# Refining a nanobody against a YARHG domain-containing protein

The starting design was a 115-residue nanobody, modelled against helices and loops of a YARHG domain-containing protein from Pseudomonadota.

Target sequence: MKTTTNLLAGLLAAATLAVTTEASFAQGMCQQLWVERNSIYKANGYCFKTRRAIAYFGNAGCVYEYEGAVPLSRRERARIGQIRAMERDYGCR

Starting binder sequence: QLQLVESGGGLVQAGGSMRLSCAASRNFGIVLMGWHRQAPGKQRELVAKILFGTIDYADSVKGRFTISRDNTKNTVYLQMNSLKVEDTAVYYCAAFLLYDNQLYWGQGTQVTVSS

Predicted complex (target, then binder):
Amino acid sequence: MKTTTNLLAGLLAAATLAVTTEASFAQGMCQQLWVERNSIYKANGYCFKTRRAIAYFGNAGCVYEYEGAVPLSRRERARIGQIRAMERDYGCR
Amino acid sequence: QLQLVESGGGLVQAGGSMRLSCAASRNFGIVLMGWHRQAPGKQRELVAKILFGTIDYADSVKGRFTISRDNTKNTVYLQMNSLKVEDTAVYYCAAFLLYDNQLYWGQGTQVTVSS
């Protein structure tokens, strides 16, 4: 639990959140998009390969070693595609 | 944490029917429940899943298997009809809990279809 995210006790926390820069907003959006995209893979049992995804989600319980073997539905594939397009639009790395 | 308790496996003749059940120890935040299976020497494969109310089946079981979820009992069922020897496998219940972004598995139940 982050103290900065839990500065519910003061107006300074609210003012801090309201004054976020464009770069900070873009970083927040990129993280949210990255988390949503990879949550779809995690839910379907993908074994992550990148250090970032392993650190965030872990590989406990994973069963599918290759992205192409992950049993994604048509709707899930479409959502992943939408997220990737948004990541490109925001310049996410 | 989430515990999954499977029941219903066993031995059945080809052409027969069997119903698997999987009860989850908690009922908030489970956005996916489903069944996978693993035959000897093969990779685990999806059988059926329910994600936000949308149902998916593997092509090999469509028309023969039915997945359903009882939200009041936090239980998922797999009704297996017209069973084939090829359906012989260990069947695993799976659930994805949104709260912690973790996928949970049951310990598996053996289904053996004899000719």

All structures and binding effects here were computed, and only experiments could confirm them. Numbering is sequential along each chain, not by an antibody scheme.

The binder's framework residues His36, Arg44, Leu46 and Trp105 met a target loop at Gly61, Val63, Tyr64 and Pro71. Among its complementarity-determining regions (CDRs), CDR2 reached target Asn44, Pro71, Arg75 and Glu76, while CDR3 lay against target Lys42, Ala43 and Phe57. Each round made substitutions in the running best and was compared with it.

## Round 1: L51F/T54A/L103F

Binder Leu51 rested on target Glu76, Thr54 hydrogen-bonded to target Arg75, and Leu103 lay against target Ala43. Consider the three substitutions together: they greatly worsened predicted binding. No reliable pose emerged. The two new rings may have crowded the interface, but no single change could be blamed.

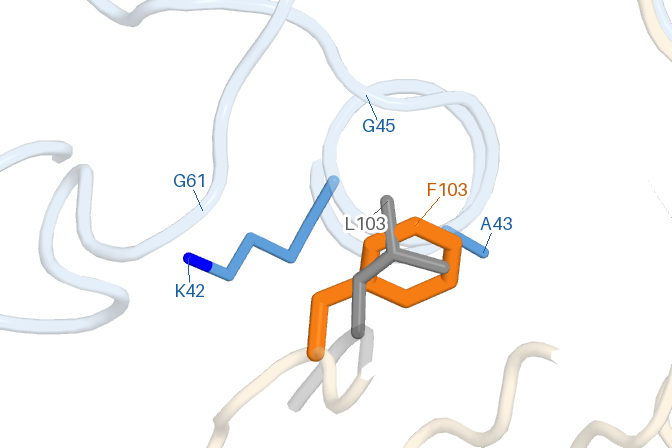
L103F is shown with the old side chain in gray, the new one in orange, and target Lys42, Ala43, Gly45 and Gly61 in blue. Only one of the repeated predictions is pictured each time, with dashes for its possible hydrogen bonds; a bond that most other predictions lack is treated as absent in the text.

## Round 2: T54A

This substitution shortened binder Thr54, the hydrogen-bond partner of target Arg75, and removed its hydroxyl. T54A made predicted binding stronger and entered the running best. Alanine only grazed Arg75, which suggested that the hydrogen bond was dispensable and that a smaller side chain fitted more easily.

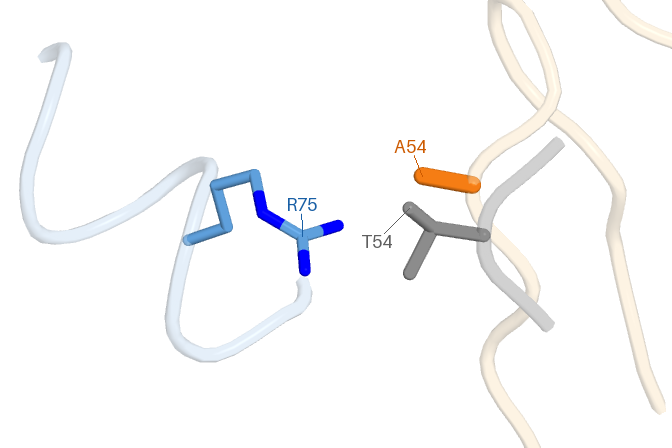
T54A is shown beside target Arg75.

## Round 3: L32Q/L97N

Binder Leu32, in CDR1, leaned on target Ala43, while Leu97, in CDR3, had no lasting target contact. With both replaced by polar amides, the modelled hold loosened sharply, and the pair was dropped. The variant could not be placed with confidence, so contacts offered no explanation.

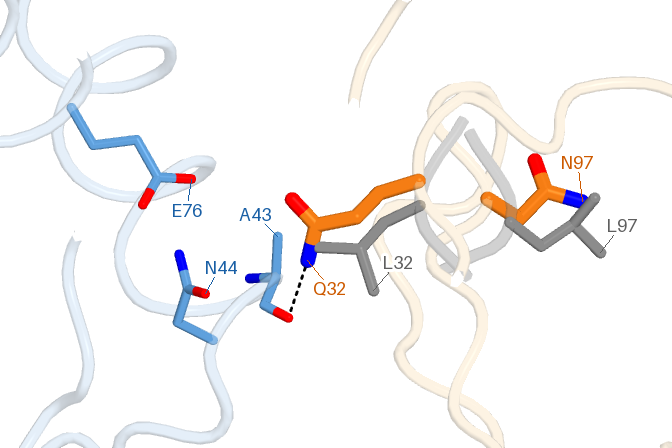
L32Q/L97N is shown with target Ala43, Asn44 and Glu76.

## Round 4: L32Y/Q102Y/L103I

The binder was changed at Leu32, which touched target Ala43; at Gln102, which hydrogen-bonded to the backbone of target Phe57; and at Leu103, which now only brushed the target around Ala43 and Gly61. What followed was severe impairment of predicted binding, with no dependable pose. Bulky tyrosines or isoleucine's different branching may have spoiled the fit.

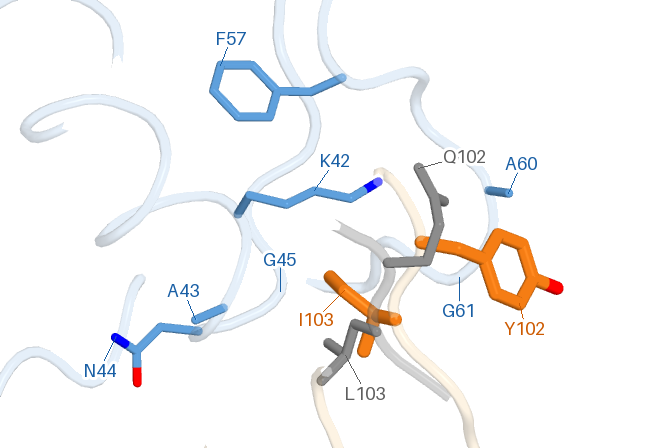
L103I and Q102Y are laid onto the earlier pose, near target Lys42, Ala43, Phe57 and Gly61.

## Round 5: N101E/Q102W

Binder Asn101 sat against target Phe57, and its neighbour Gln102 hydrogen-bonded to that residue's backbone. The pair was worth a look because it badly impaired computed binding. No convincing complex formed. A new charge beside an aromatic ring, or a large indole in place of glutamine, could have been responsible.

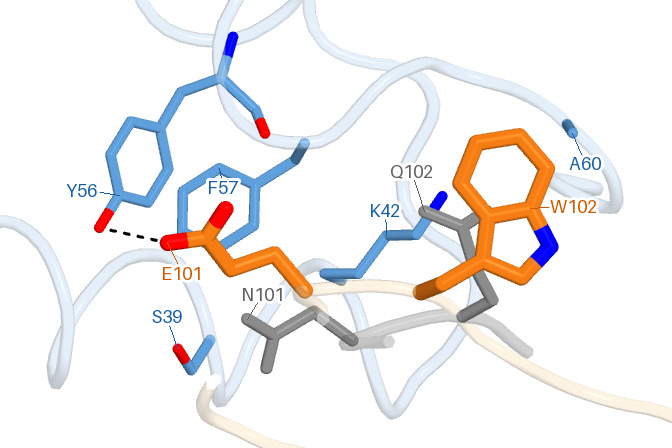
N101E/Q102W is shown with target Ser39, Lys42, Tyr56, Phe57 and Ala60.

## Round 6: L32R/F96G

Binder Leu32 and Phe96 both contacted target Ala43, and Phe96 also covered target Lys42. The consequence of substituting both was much weaker predicted binding. The pose was uncertain. Glycine probably left a gap where the ring had been, and arginine brought positive charge near a target lysine, though these effects were not separated.

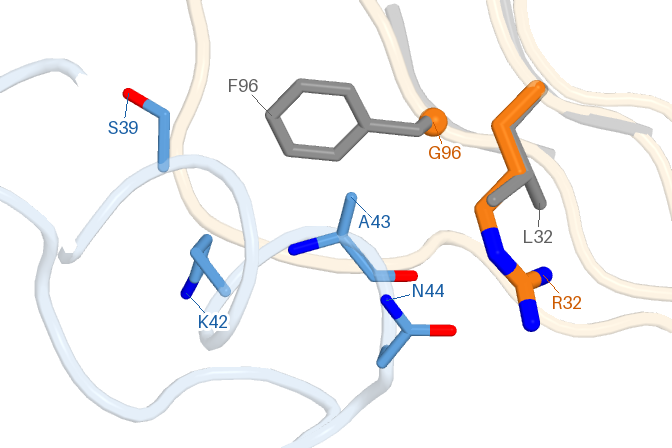
F96G and L32R are overlaid on the earlier pose beside target Ser39, Lys42, Ala43 and Asn44.

## Round 7: D56P

Binder Asp56, in CDR2, rested against target Ser73. Consider proline here, which by itself made predicted binding far worse. No trustworthy pose remained. Proline restricts the backbone and lacks an amide hydrogen, so it may have distorted this stretch as well as removing the aspartate's contact.

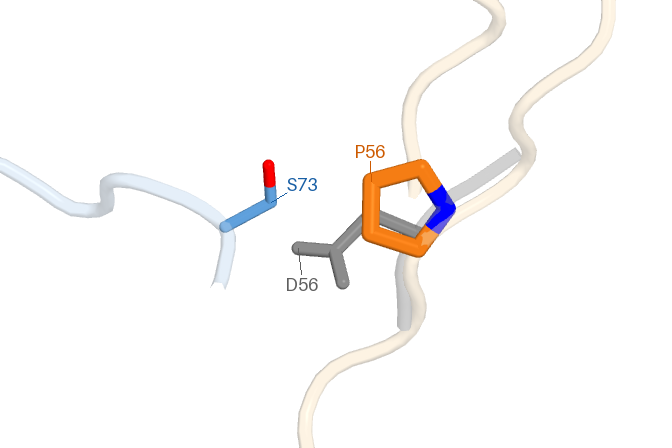
D56P is shown next to target Ser73.

## Round 8: N101S

Binder Asn101, lying against target Phe57, became the smaller serine. N101S made predicted binding little different, and the running best kept asparagine. Serine still met Phe57, suggesting that this contact did not depend on the amide group.

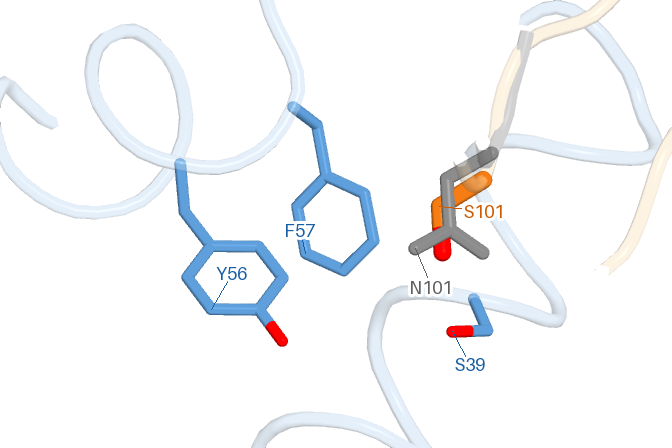
N101S is shown with target Ser39, Tyr56 and Phe57.

## Round 9: L51S/L97N

Binder Leu51 lay against target Glu76, whereas Leu97 had no regular partner on the target. Provided both substitutions were present, the modelled hold tightened, and they joined T54A in the running best.

Neither new residue made a persistent target contact. Removing a greasy side chain from beside the charged Glu76 may have helped, but L51S was not tested alone. L97N had also been part of round 3, so a rejected combination had not ruled out its members.

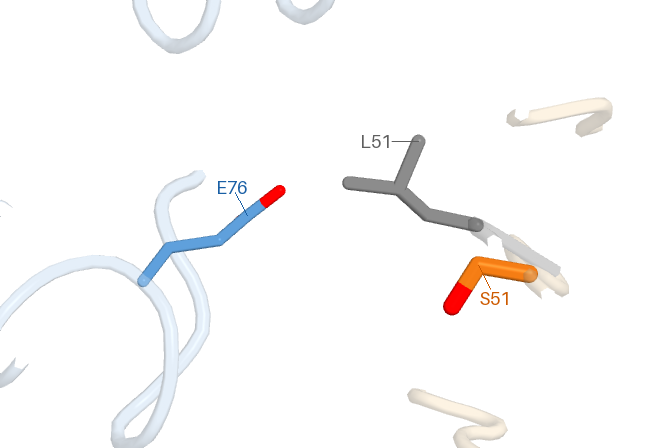
L51S is shown with target Glu76.

## Round 10: L32Q/F52G/N101L

The binder was changed at Leu32, against target Ala43; at Phe52, a CDR2 residue without stable target contact; and at Asn101, against target Phe57. What followed was enhanced predicted binding, and all three substitutions were carried forward.

Gln32 hydrogen-bonded to target Asn44, Leu101 spanned target Tyr56 and Phe57, and binder Arg44 gained a backbone hydrogen bond to target Tyr64. Pairing amide with amide, and leucine with aromatic rings, plausibly helped, although the credit could not be divided. The running best now held both substitutions from round 3, so their effect apparently depended on the surrounding sequence.

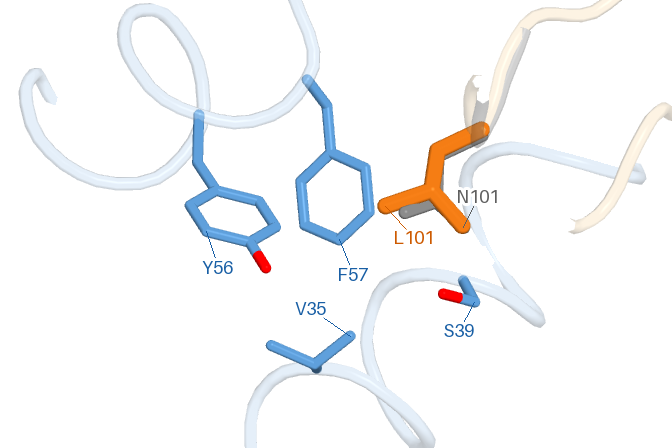
N101L is shown with target Val35, Ser39, Tyr56 and Phe57.

## Round 11: S51D/L103Y

Binder Ser51 had no consistent target contact, and Leu103 sat against target Ala43. These substitutions merited a look because they severely impaired predicted binding. The binder found no clear placement. Aspartate may have been repelled by target Glu76, or tyrosine may have been too large for the leucine's space.

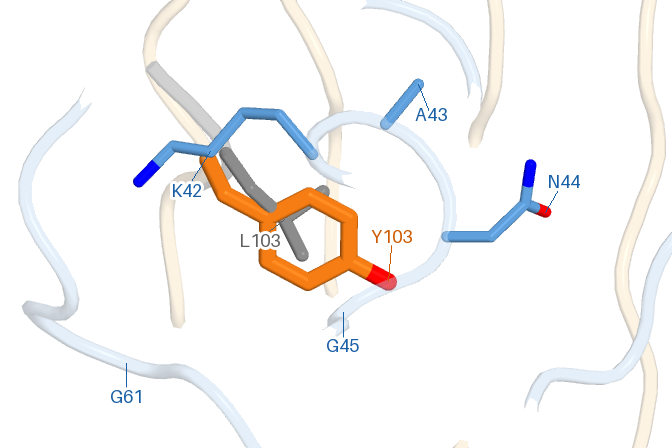
L103Y is shown with target Lys42, Ala43, Asn44, Gly45 and Gly61.

## Round 12: K49R/F96D/L103F

Binder Lys49, in CDR2, formed a salt bridge with target Glu76 and hydrogen bonds with target Asn44 and the Pro71 backbone. Binder Phe96 covered target Lys42 and Ala43, and Leu103 also met Ala43. The consequence of replacing all three was greatly weakened computed binding, without a credible pose. Arginine kept the charge but perhaps not the geometry, and the other substitutions could each have disrupted packing.

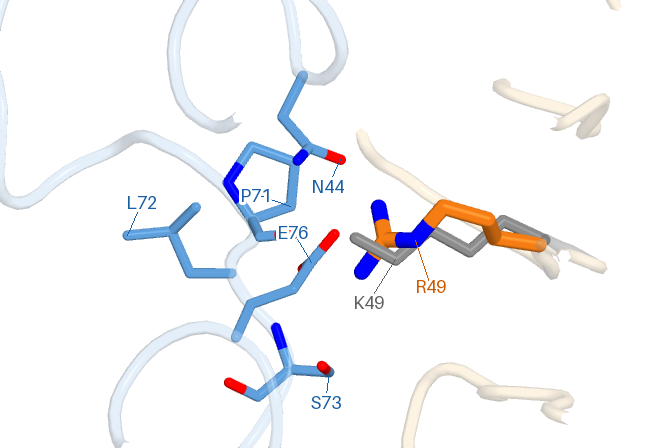
K49R is laid onto the earlier pose among target Asn44, Pro71, Leu72, Ser73 and Glu76.

## Round 13: L103V

Binder Leu103, in contact with target Ala43, was now substituted alone. Consider valine, just one carbon smaller, which greatly worsened predicted binding. It merely skimmed target Lys42, Ala43, Ala60 and Gly61. Hydrophobicity alone seemed insufficient: leucine's longer reach, or its branching farther from the backbone, probably mattered.

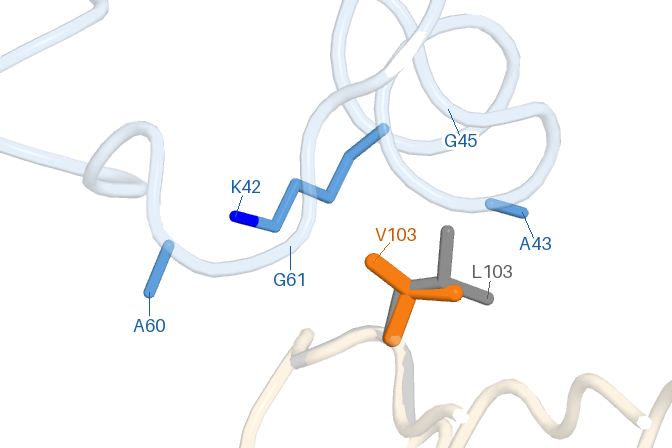
L103V is shown with target Lys42, Ala43, Gly45, Ala60 and Gly61.

## Round 14: D56E/L101I/L103F

Binder Asp56 touched target Ser73, Leu101 lay across target Tyr56 and Phe57, and Leu103 met target Ala43. The three substitutions made predicted binding far weaker and left the pose unresolved. Each preserved charge or hydrophobic character, pointing to shape as a likely cause. L103F had also appeared in rounds 1 and 12, but never alone.

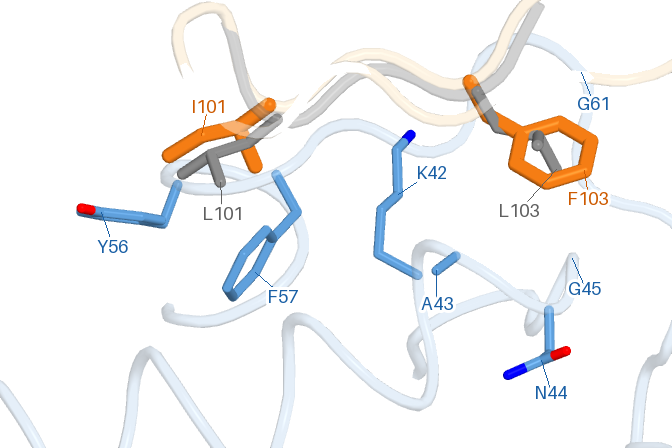
L101I and L103F are shown near target Lys42, Ala43, Tyr56 and Phe57.

## Round 15: K49I/D56L/L103I

Binder Lys49 linked target Asn44, Pro71 and Glu76, Asp56 adjoined target Ser73, and Leu103 rested on target Ala43. With these substitutions present, the modelled hold loosened drastically. No pose was well supported. Isoleucine could not supply lysine's salt bridge or side-chain hydrogen bonds, a likely cost whatever the other changes contributed.

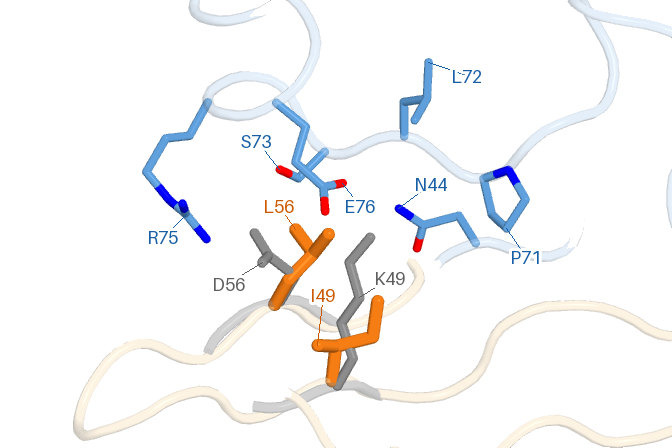
K49I and D56L are overlaid on the earlier pose near target Asn44, Pro71, Ser73 and Glu76.

## Round 16: A54G

The binder was changed by removing the methyl group of Ala54, which lightly brushed target Arg75. What followed was essentially no net effect on predicted binding, so alanine stayed. Glycine made similarly faint contact, consistent with a small residue being enough here.

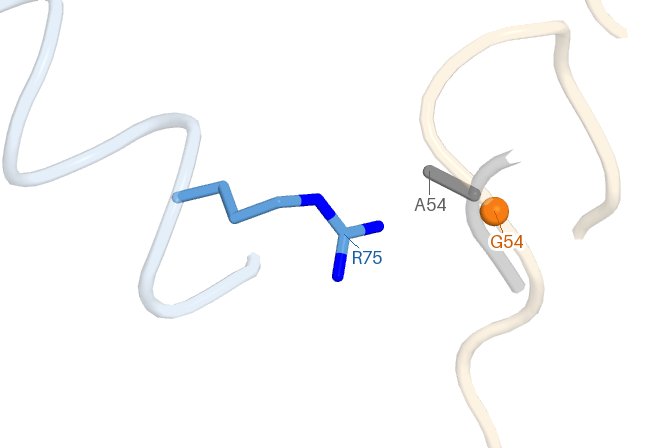
A54G is shown beside target Arg75.

## Round 17: Q32G/G53A/Q102P

Binder Gln32 hydrogen-bonded to target Asn44, and Gln102 to the backbone of target Phe57, while Gly53 in CDR2 made no sustained contact. The combination was worth examining because it strongly impaired predicted binding. No reliable complex resulted. Losing both glutamines probably cost their hydrogen bonds, and changes in backbone flexibility may have reshaped the loops.

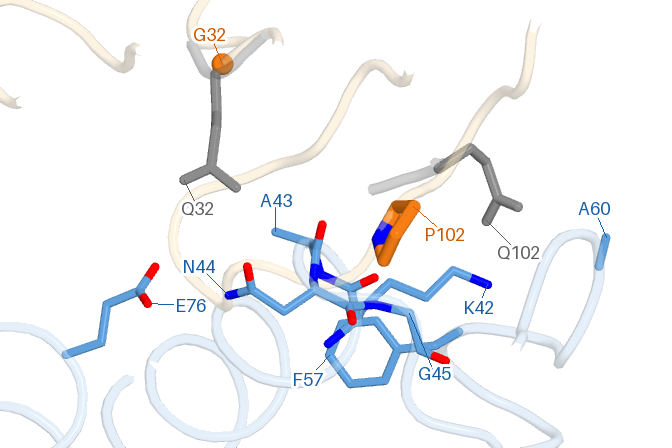
Q102P and Q32G are laid onto the earlier pose near target Lys42, Ala43, Asn44 and Phe57.

## Round 18: Q32K/S51L/F96V

Binder Gln32 hydrogen-bonded to target Asn44, Ser51 lacked a steady partner, and Phe96 lay over target Lys42 and Ala43. The consequence of these substitutions was much weaker predicted binding, with no settled pose. Valine's smaller surface, lysine's added charge or leucine's return beside target Glu76 could each have contributed.

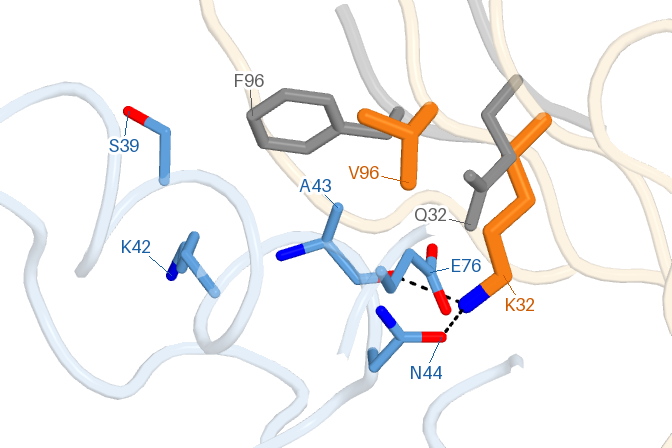
Q32K and F96V are shown with target Ser39, Lys42, Ala43, Asn44 and Glu76.

## The resulting design

The overall best was the design from round 10, carrying L32Q/L51S/F52G/T54A/L97N/N101L. It was predicted to bind far better than the starting design, and its interface was modelled with confidence.

Final binder sequence: QLQLVESGGGLVQAGGSMRLSCAASRNFGIVQMGWHRQAPGKQRELVAKISGGAIDYADSVKGRFTISRDNTKNTVYLQMNSLKVEDTAVYYCAAFNLYDLQLYWGQGTQVTVSS

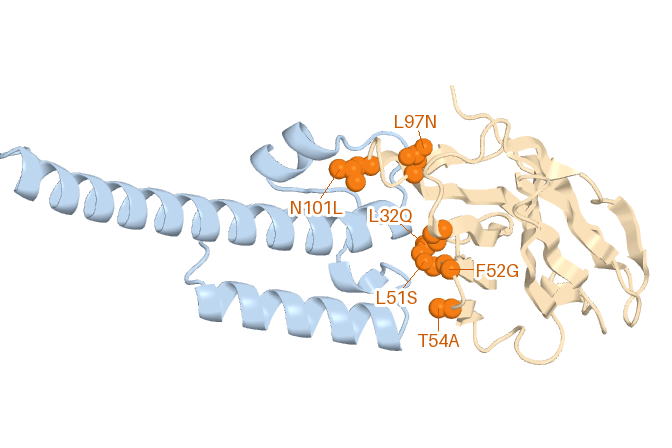
The whole final complex is shown with the target in pale blue, the binder in pale orange, and side chains that differ from the start as orange spheres.

## What this target wants from a binder

The predictions favored polar partners around target Asn44 and Glu76. Binder Lys49 supplied a salt bridge and hydrogen bonds, Gln32 offered an amide to Asn44, and Asp56 lay against target Ser73. The unchanged framework residues His36, Arg44, Leu46 and Trp105 held the target between Gly61 and Pro71, although alternatives were never tested.

In CDR3, the predictions favored well-fitted hydrophobic side chains: Phe96 over target Lys42 and Ala43, Leu101 across target Tyr56 and Phe57, and Leu103 against target Ala43. Gln102 added a hydrogen bond to the target backbone. In CDR2, they favored alanine or glycine at position 54 and, within combined changes, small residues at 51 and 52.

The clearest things to avoid were proline at binder position 56 and valine at 103, each highly damaging to predicted binding by itself. Every combination that replaced Lys49, Phe96, Gln102 or Leu103 also fared far worse, though the blame could not be assigned individually. The predictions therefore favored keeping those residues while adjusting size and polarity around them.